We began with a helical minibinder of 92 residues, set against an HTH_XRE domain-containing protein from an uncultured Caudovirales phage.

The target sequence: METTTQAAIRVIREKAERSGFTLSDVAYAAGVDKAQVSRWSTGKVTPLYSAVIKLQEACDALVEVRLAQLQKEREQ

The starting binder: SDEELRELYHRFLREAKRDPSSPEVRRLAERLARRLLAEVGDPEVALAAFRIGFRSALADHPEVRRDPRRVAEARRVFRSVLEDVAARRAAQ

Computed backbone of the complex, before any changes:
Amino acid sequence: METTTQAAIRVIREKAERSGFTLSDVAYAAGVDKAQVSRWSTGKVTPLYSAVIKLQEACDALVEVRLAQLQKEREQ
Amino acid sequence: SDEELRELYHRFLREAKRDPSSPEVRRLAERLARRLLAEVGDPEVALAAFRIGFRSALADHPEVRRDPRRVAEARRVFRSVLEDVAARRAAQ
Repeated sequence: METTTQAAIRVIREKAERSGFTLSDVAYAAGVDKAQVSRWSTGKVTPLYSAVIKLQEACDALVEVRLAQLQKEREQ
Repeated sequence: SDEELRELYHRFLREAKRDPSSPEVRRLAERLARRLLAEVGDPEVALAAFRIGFRSALADHPEVRRDPRRVAEARRVFRSVLEDVAARRAAQ
């Protein structure tokens, strides 16, 4: 059974993947060790809420960067 | 190290407070860009990482944070420099 934290990380991963980024990319942008994020996603370790917030912010930044790049390319 | 990178963000913000278009801001932006690209390679991931680190450092620079034009210009300068550094690395 998936915990609330595992679900949040899965949603983050799915959002990043729709823009072509991996969860590892999200972890790096957030300044979080990717092995640690893997342990959180499988439920082996429960992260602090603040760590999940950092992952969400990083995911949003990646998506925003990708959208801005695509818009720039359309205008050229 | 993380401490060196954090220090670069603060130096970048101190110089951006004076003049975000200055040669010194561009030089610090280049150091940040090279440091981030050395670890990930992907400029989009590096730019996202910059946005997070820059935002975190802004908490200690309220004069810059409260000036949206200065914040936007500093971010634009970094993005421009990052694109240049990435292009030079790809050409090698």

The structures and binding effects that follow may look plausible, but all were computed, and none was measured.

The binder's third helix formed the middle of the interface. Its V45, A48, A49 and I52 rested on a largely nonpolar target surface that included F21, Y28, A29, A58, A61 and L62, while L47 lay against the target's V65. Around the edge, the binder's E44, R51 and E83 made salt bridges to the target's R66, E64 and K72, respectively. The binder's E39 and V40 met the target's Y28, E39 with a hydrogen bond.

The first variant combined L47F and I52A, and predicted binding dropped sharply. L47 had touched the target's V65, and I52 its E57 and A58, but now the binder could not be placed reliably. A bulky ring may have crowded one spot, or alanine may have left a gap at the other; this variant could not separate the two.

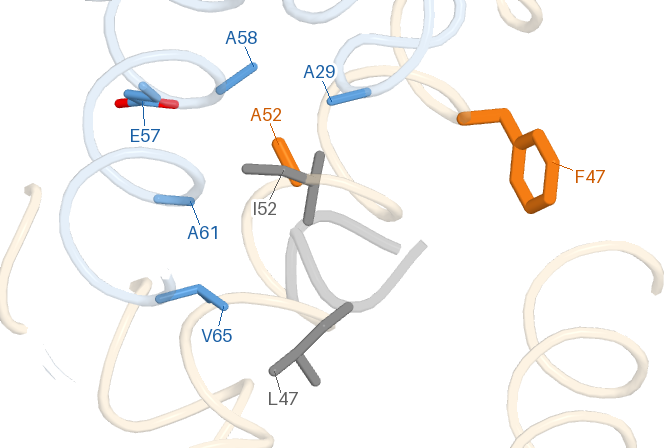
L47F and I52A with target residues A29, E57, A58, A61 and V65, with old side chains in gray, new ones in orange and the target's residues in blue. Here and below, any dashes link polar atoms that lie close in one sampled model; the text counts only contacts that most of the models share.

Relative to the starting design, A49Q greatly weakened the predicted association. The alanine's methyl group had sat against the target's Y28 and A29, and with glutamine no dependable complex emerged. I would infer that there was too little room for a long polar side chain.

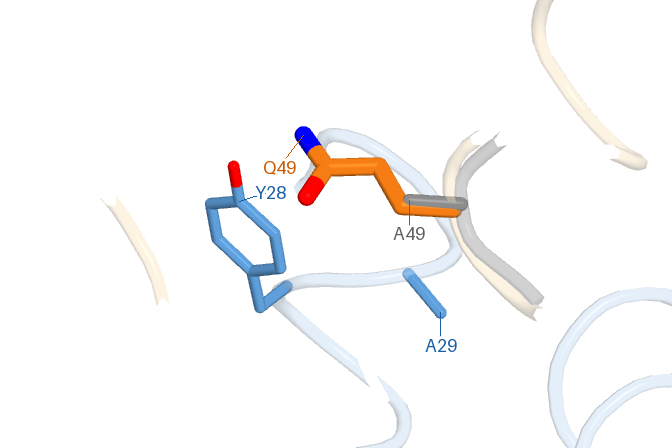
A49Q laid onto the earlier design's pose, beside the target's Y28 and A29.

Consider its neighbor's mutation, A48N, which made modelled binding far worse. A48 had nestled against the target's A61 and L62, whereas the variant's placement was uncertain. Asparagine is larger and needs hydrogen-bond partners, which those nonpolar side chains could not have offered.

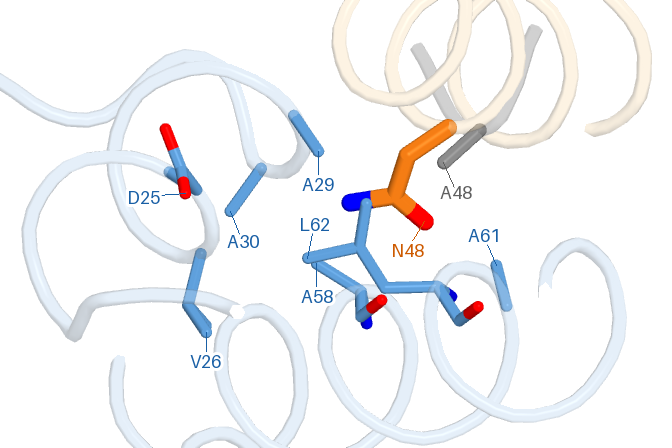
A48N laid onto the earlier design's pose, among target residues including A29, A58, A61 and L62.

The model suggested that L47E left affinity higher than before. Leucine had leaned on the target's V65 and glutamate did the same, so the contacts did not explain the gain. Perhaps this position was exposed enough to suit a charged group, while glutamate's methylenes still covered the valine. This became the best design so far, and we carried E47 forward.

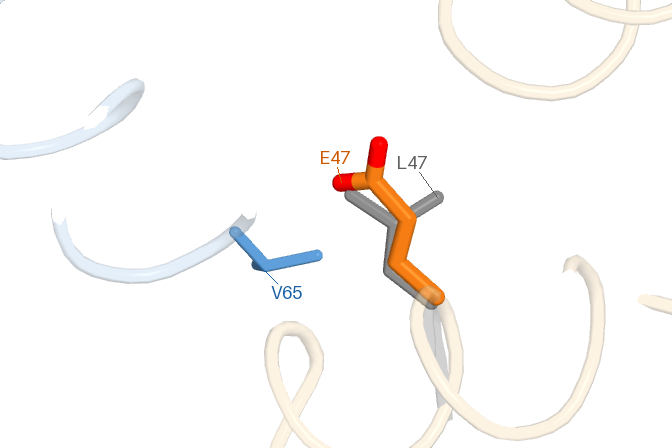
L47E beside the target's V65.

With E47M, predicted binding fell. Methionine kept the contact with the target's V65, but the binder's R51, which also touched that valine in the E47 design, no longer did. Leucine and methionine had now both trailed glutamate, suggesting that a greasy side chain was not what this position needed.

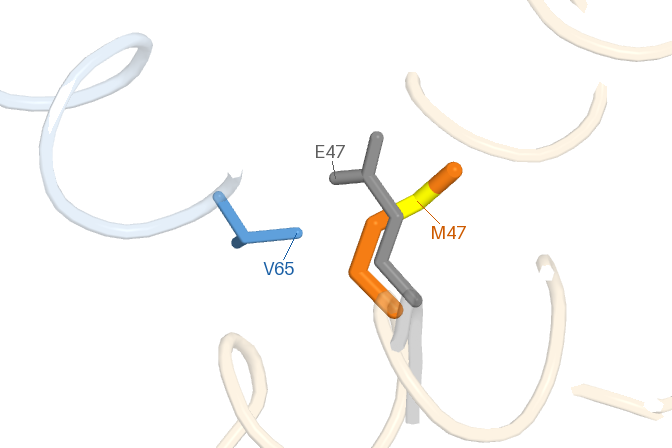
E47M beside the target's V65.

Compared with the best design so far, I52L weakened the computed association severely. Isoleucine had fitted against the target's E57 and A58; with leucine, the model found no convincing arrangement of the pair. These side chains are isomers that branch at different carbons, so the likely issue was shape.

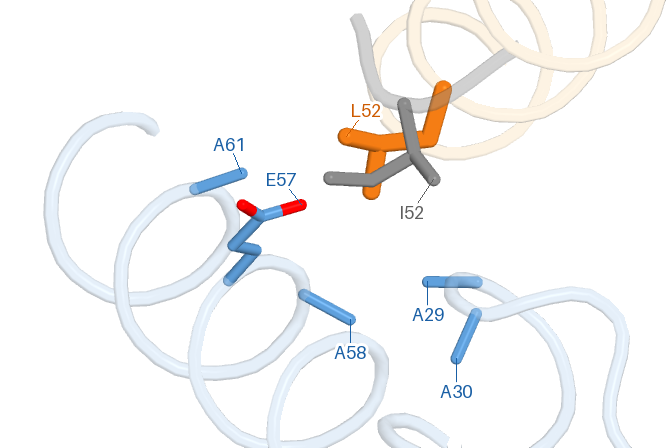
I52L with the target's A29, A30, E57, A58 and A61.

Now take D42W, which left modelled binding much poorer. D42, in the loop before the binder's third helix, had only grazed the target's F21, and the tryptophan variant had no reliable docking position. Aspartate often caps the start of a helix, so the mutation may have unsettled the binder, or the large ring may simply not have fitted.

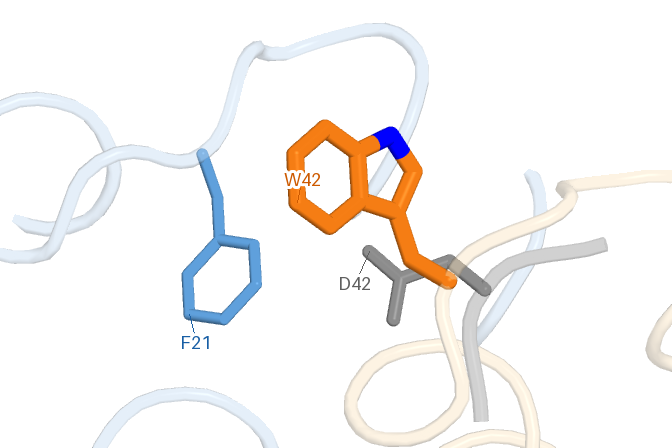
D42W near the target's F21.

According to the model, E44F lowered affinity. Glutamate had lain along the target's F21, V65 and R66, forming a salt bridge with the arginine. Phenylalanine kept F21 and V65 and reached Q69, but gave up R66. The aromatic surface apparently did not make up for the lost charge pair.

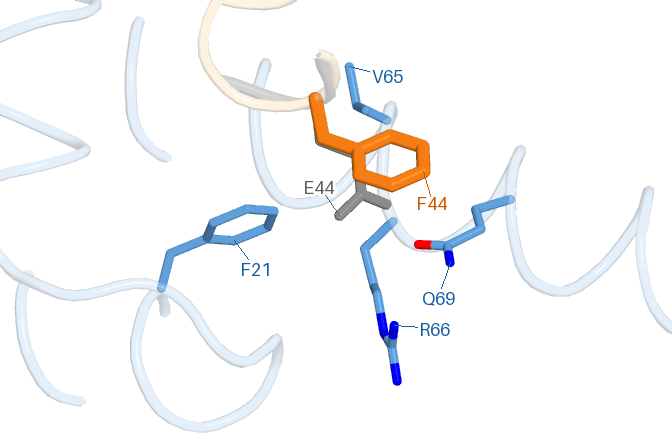
E44F with the target's F21, V65, R66 and Q69.

Predicted binding rose with L36E, in the binder's second helix. Leucine had scarcely reached the target's Y28, whereas glutamate made a hydrogen bond to it, as a carboxylate readily does with a tyrosine hydroxyl. That plausibly accounted for the gain, even though a salt bridge between the binder's R55 and the target's E57, present in the preceding best design, was lost. We kept E36 alongside E47.

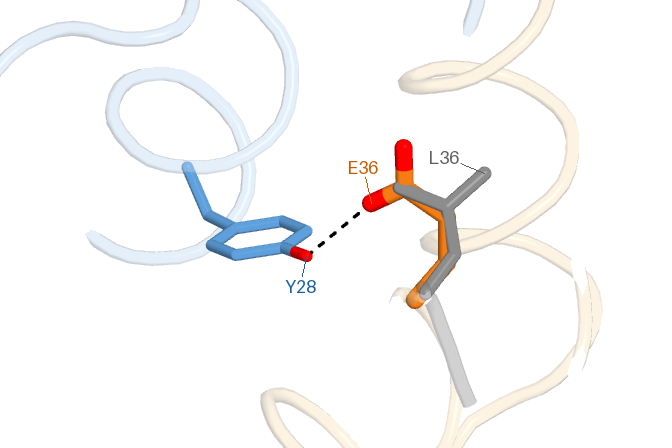
L36E beside the target's Y28.

Against this updated design, E47K greatly weakened the predicted association. Lysine still touched the target's V65, so that contact did not explain the difference. The reversed charge is a reasonable suspect, since the binder's own R51 sat one turn away and the target's R66 was next to the valine.

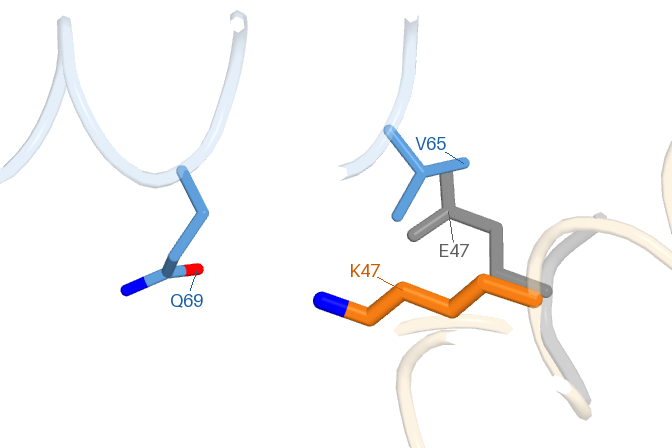
E47K with the target's V65 and Q69.

Consider next V45Y together with A49M, which made computed binding far worse. V45 had sat among the target's F21, D25 and L62, and A49 against its Y28 and A29; the variant yielded no trustworthy complex. Both mutations added bulk where the helix lay close to the target. Crowding would also fit the A49Q result, although I cannot assign the loss to either mutation alone.

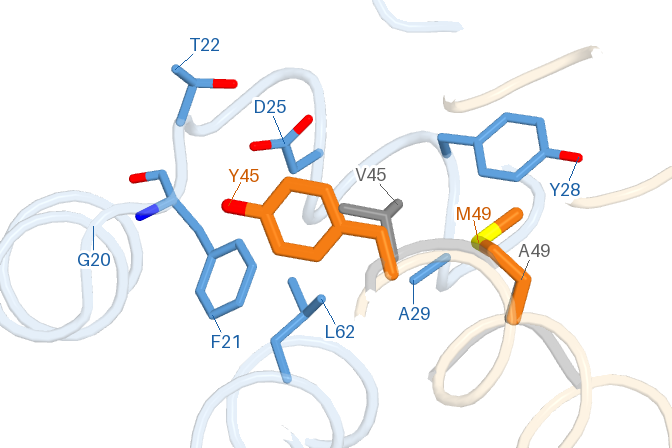
V45Y and A49M laid onto the earlier design's pose, with target residues including F21, D25, Y28, A29 and L62.

The model put affinity much lower after A48G. Glycine removed the methyl group that had met the target's A61 and L62, and the binder's position became uncertain. Glycine also tends to destabilize helices. With both a larger and a smaller residue faring badly, alanine appeared to be a close match for this space.

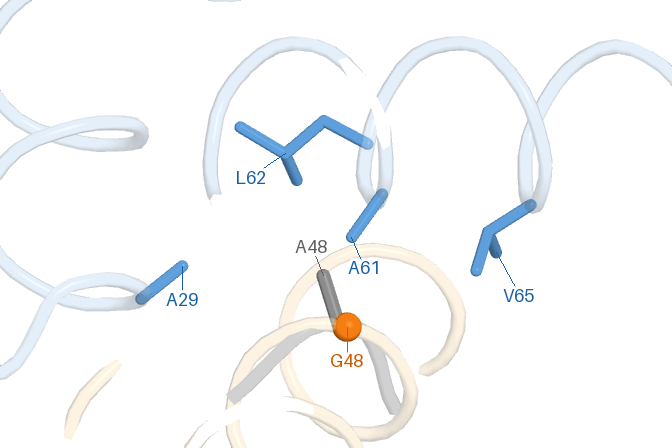
A48G laid onto the earlier design's pose, with the target's A29, A61, L62 and V65.

Given R35I, in the binder's second helix, predicted binding dropped steeply. Both arginine and isoleucine made only glancing contact with the target's Y28, but elsewhere the binder's A49 lost touch with the target's A29. The effect may have been indirect, with a β-branched residue disturbing the helix and shifting how the binder sat.

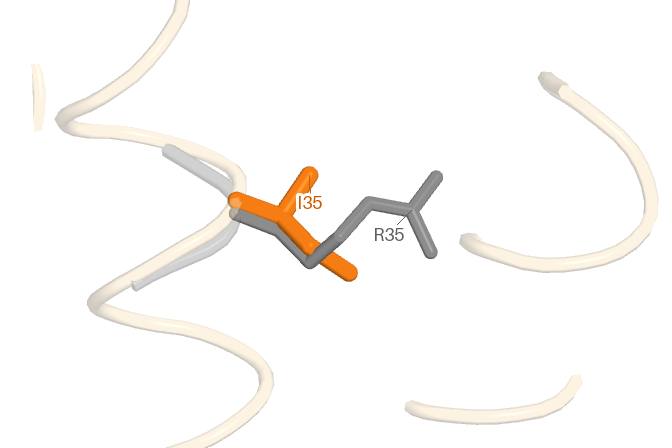
R35I, with no target residue close enough to be drawn.

Relative to the best design so far, L32I with R51M strengthened the modelled association. Position 32 had no consistent contact with the target before or after. R51 had paired with the target's E64 and touched V65, whereas methionine lay against A61 and E64, and the binder's R75, in the fifth helix, took up a salt bridge with E64. The design thus seemed to gain nonpolar packing while keeping a partner for that charge. Neither mutation was tested alone, and both were carried forward.

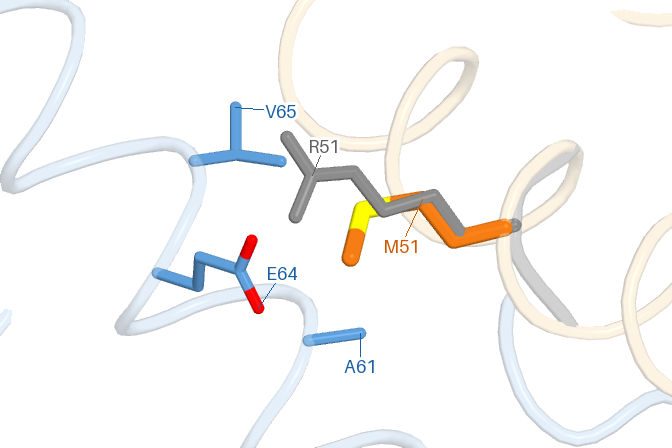
R51M with the target's A61, E64 and V65.

Then take S56E, which left predicted binding about where it was. Serine had made no lasting contact with the target, and glutamate formed a salt bridge with its K54. An exposed ion pair can cost as much in lost hydration as it returns, which may be why this one added little. We stayed with S56.

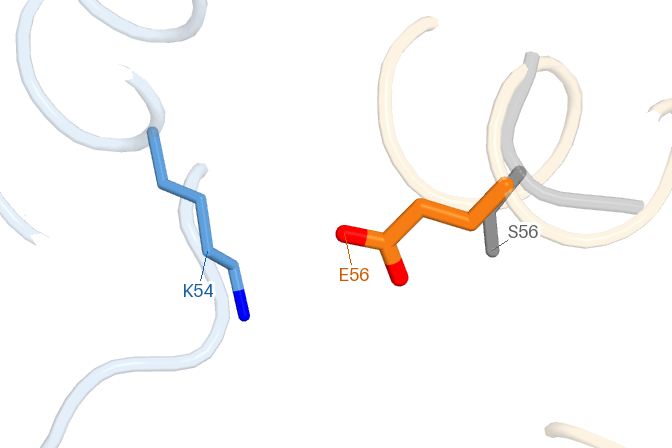
S56E beside the target's K54.

The model suggested that E36A with I52A left affinity far lower than before. These removed the side chain that had hydrogen-bonded to the target's Y28 and shortened the one that had met its E57 and A58, and no credible bound arrangement remained. Either could have mattered, though every variant lacking isoleucine at position 52 had now fared badly.

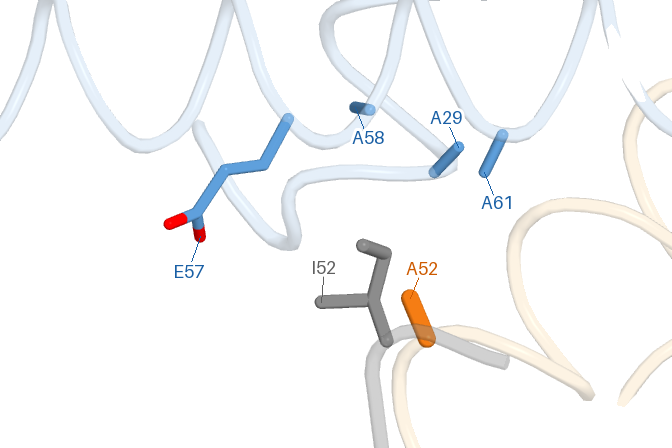
I52A laid onto the earlier design's pose, with the target's A29, E57, A58 and A61.

Computed binding fell a long way with E47Y. Tyrosine still rested on the target's V65, but the target's E64 lost both its contact with the binder's M51 and its salt bridge with R75. The ring may have displaced those neighbors. As with leucine, methionine and lysine, touching the valine was not enough to match glutamate.

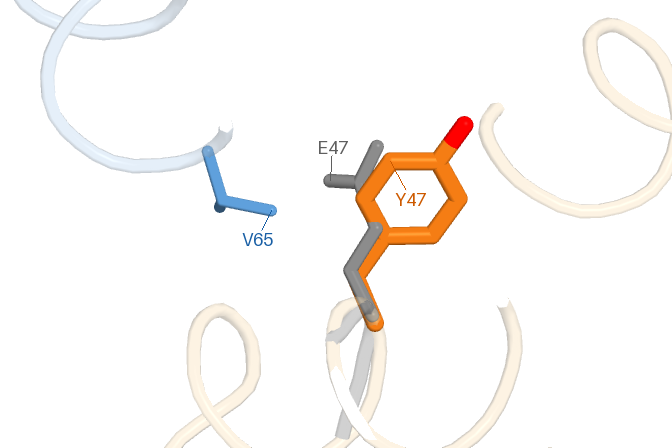
E47Y beside the target's V65.

Compared with the best design so far, L13A strengthened the predicted association. This position, in the binder's first helix, had no persistent target contact as either leucine or alanine, so the interface offered no explanation. A small adjustment in how the binder's own helices fitted together is one possibility. We kept A13.

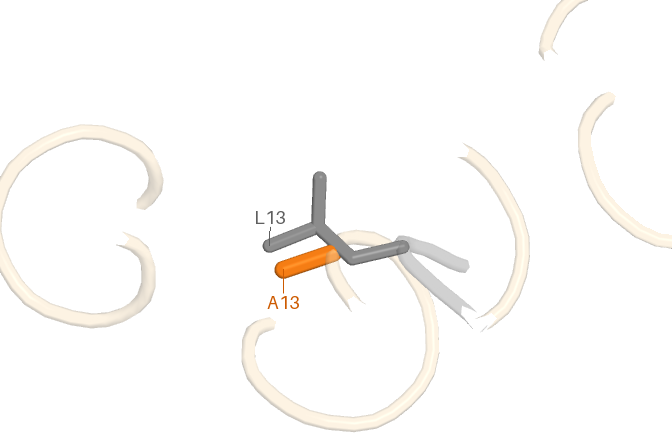
L13A, with no target residue near enough to be drawn.

That variant was the best overall. It carried L13A, L32I, L36E, L47E and R51M, had a confidently modelled interface, and was predicted to bind far better than the starting design. The salt bridge between the binder's R55 and the target's E57 was also present again.

The final sequence: SDEELRELYHRFAREAKRDPSSPEVRRLAERIARRELAEVGDPEVAEAAFMIGFRSALADHPEVRRDPRRVAEARRVFRSVLEDVAARRAAQ

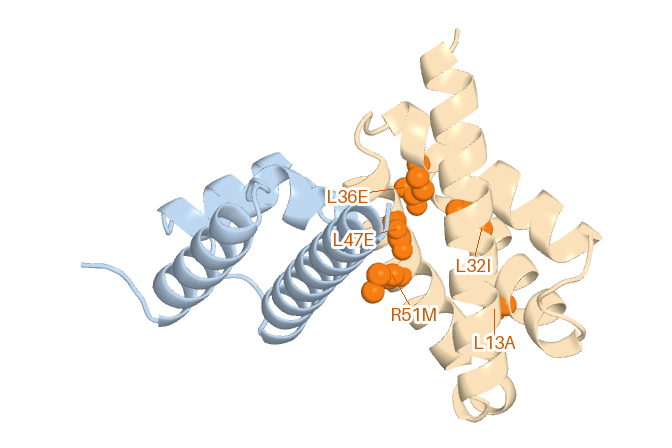
The whole final complex, with the target in pale blue, the binder in pale orange and the side chains that differ from the start as orange spheres.

So what did this target want from a binder? The predictions favored a closely fitted helix with compact nonpolar side chains: alanine at 48 against the target's A61 and L62, alanine at 49 against Y28 and A29, and isoleucine at 52 against E57 and A58. Valine at 45 met the target's F21, D25 and L62, although it was never changed alone.

Around that center, the predictions favored glutamate at binder position 36 to hydrogen-bond with the target's Y28, at 44 to pair with R66, and at 47 beside V65. Methionine at 51 suited the target's A61 and E64, with the caveat that it arrived together with I32. The binder's R55, R75 and E83 supplied salt bridges to the target's E57, E64 and K72, though their importance went untested, and adding another to K54 brought no clear predicted benefit.

The changes to avoid, on these predictions, were extra bulk at 48 or 49, glycine at 48, leucine at 52, aromatic rings at 42, 44 or 47, lysine or methionine at 47, and isoleucine at 35. That last case, like the gain with alanine at 13, suggested that residues with little or no target contact could still influence how well the binding helix fitted.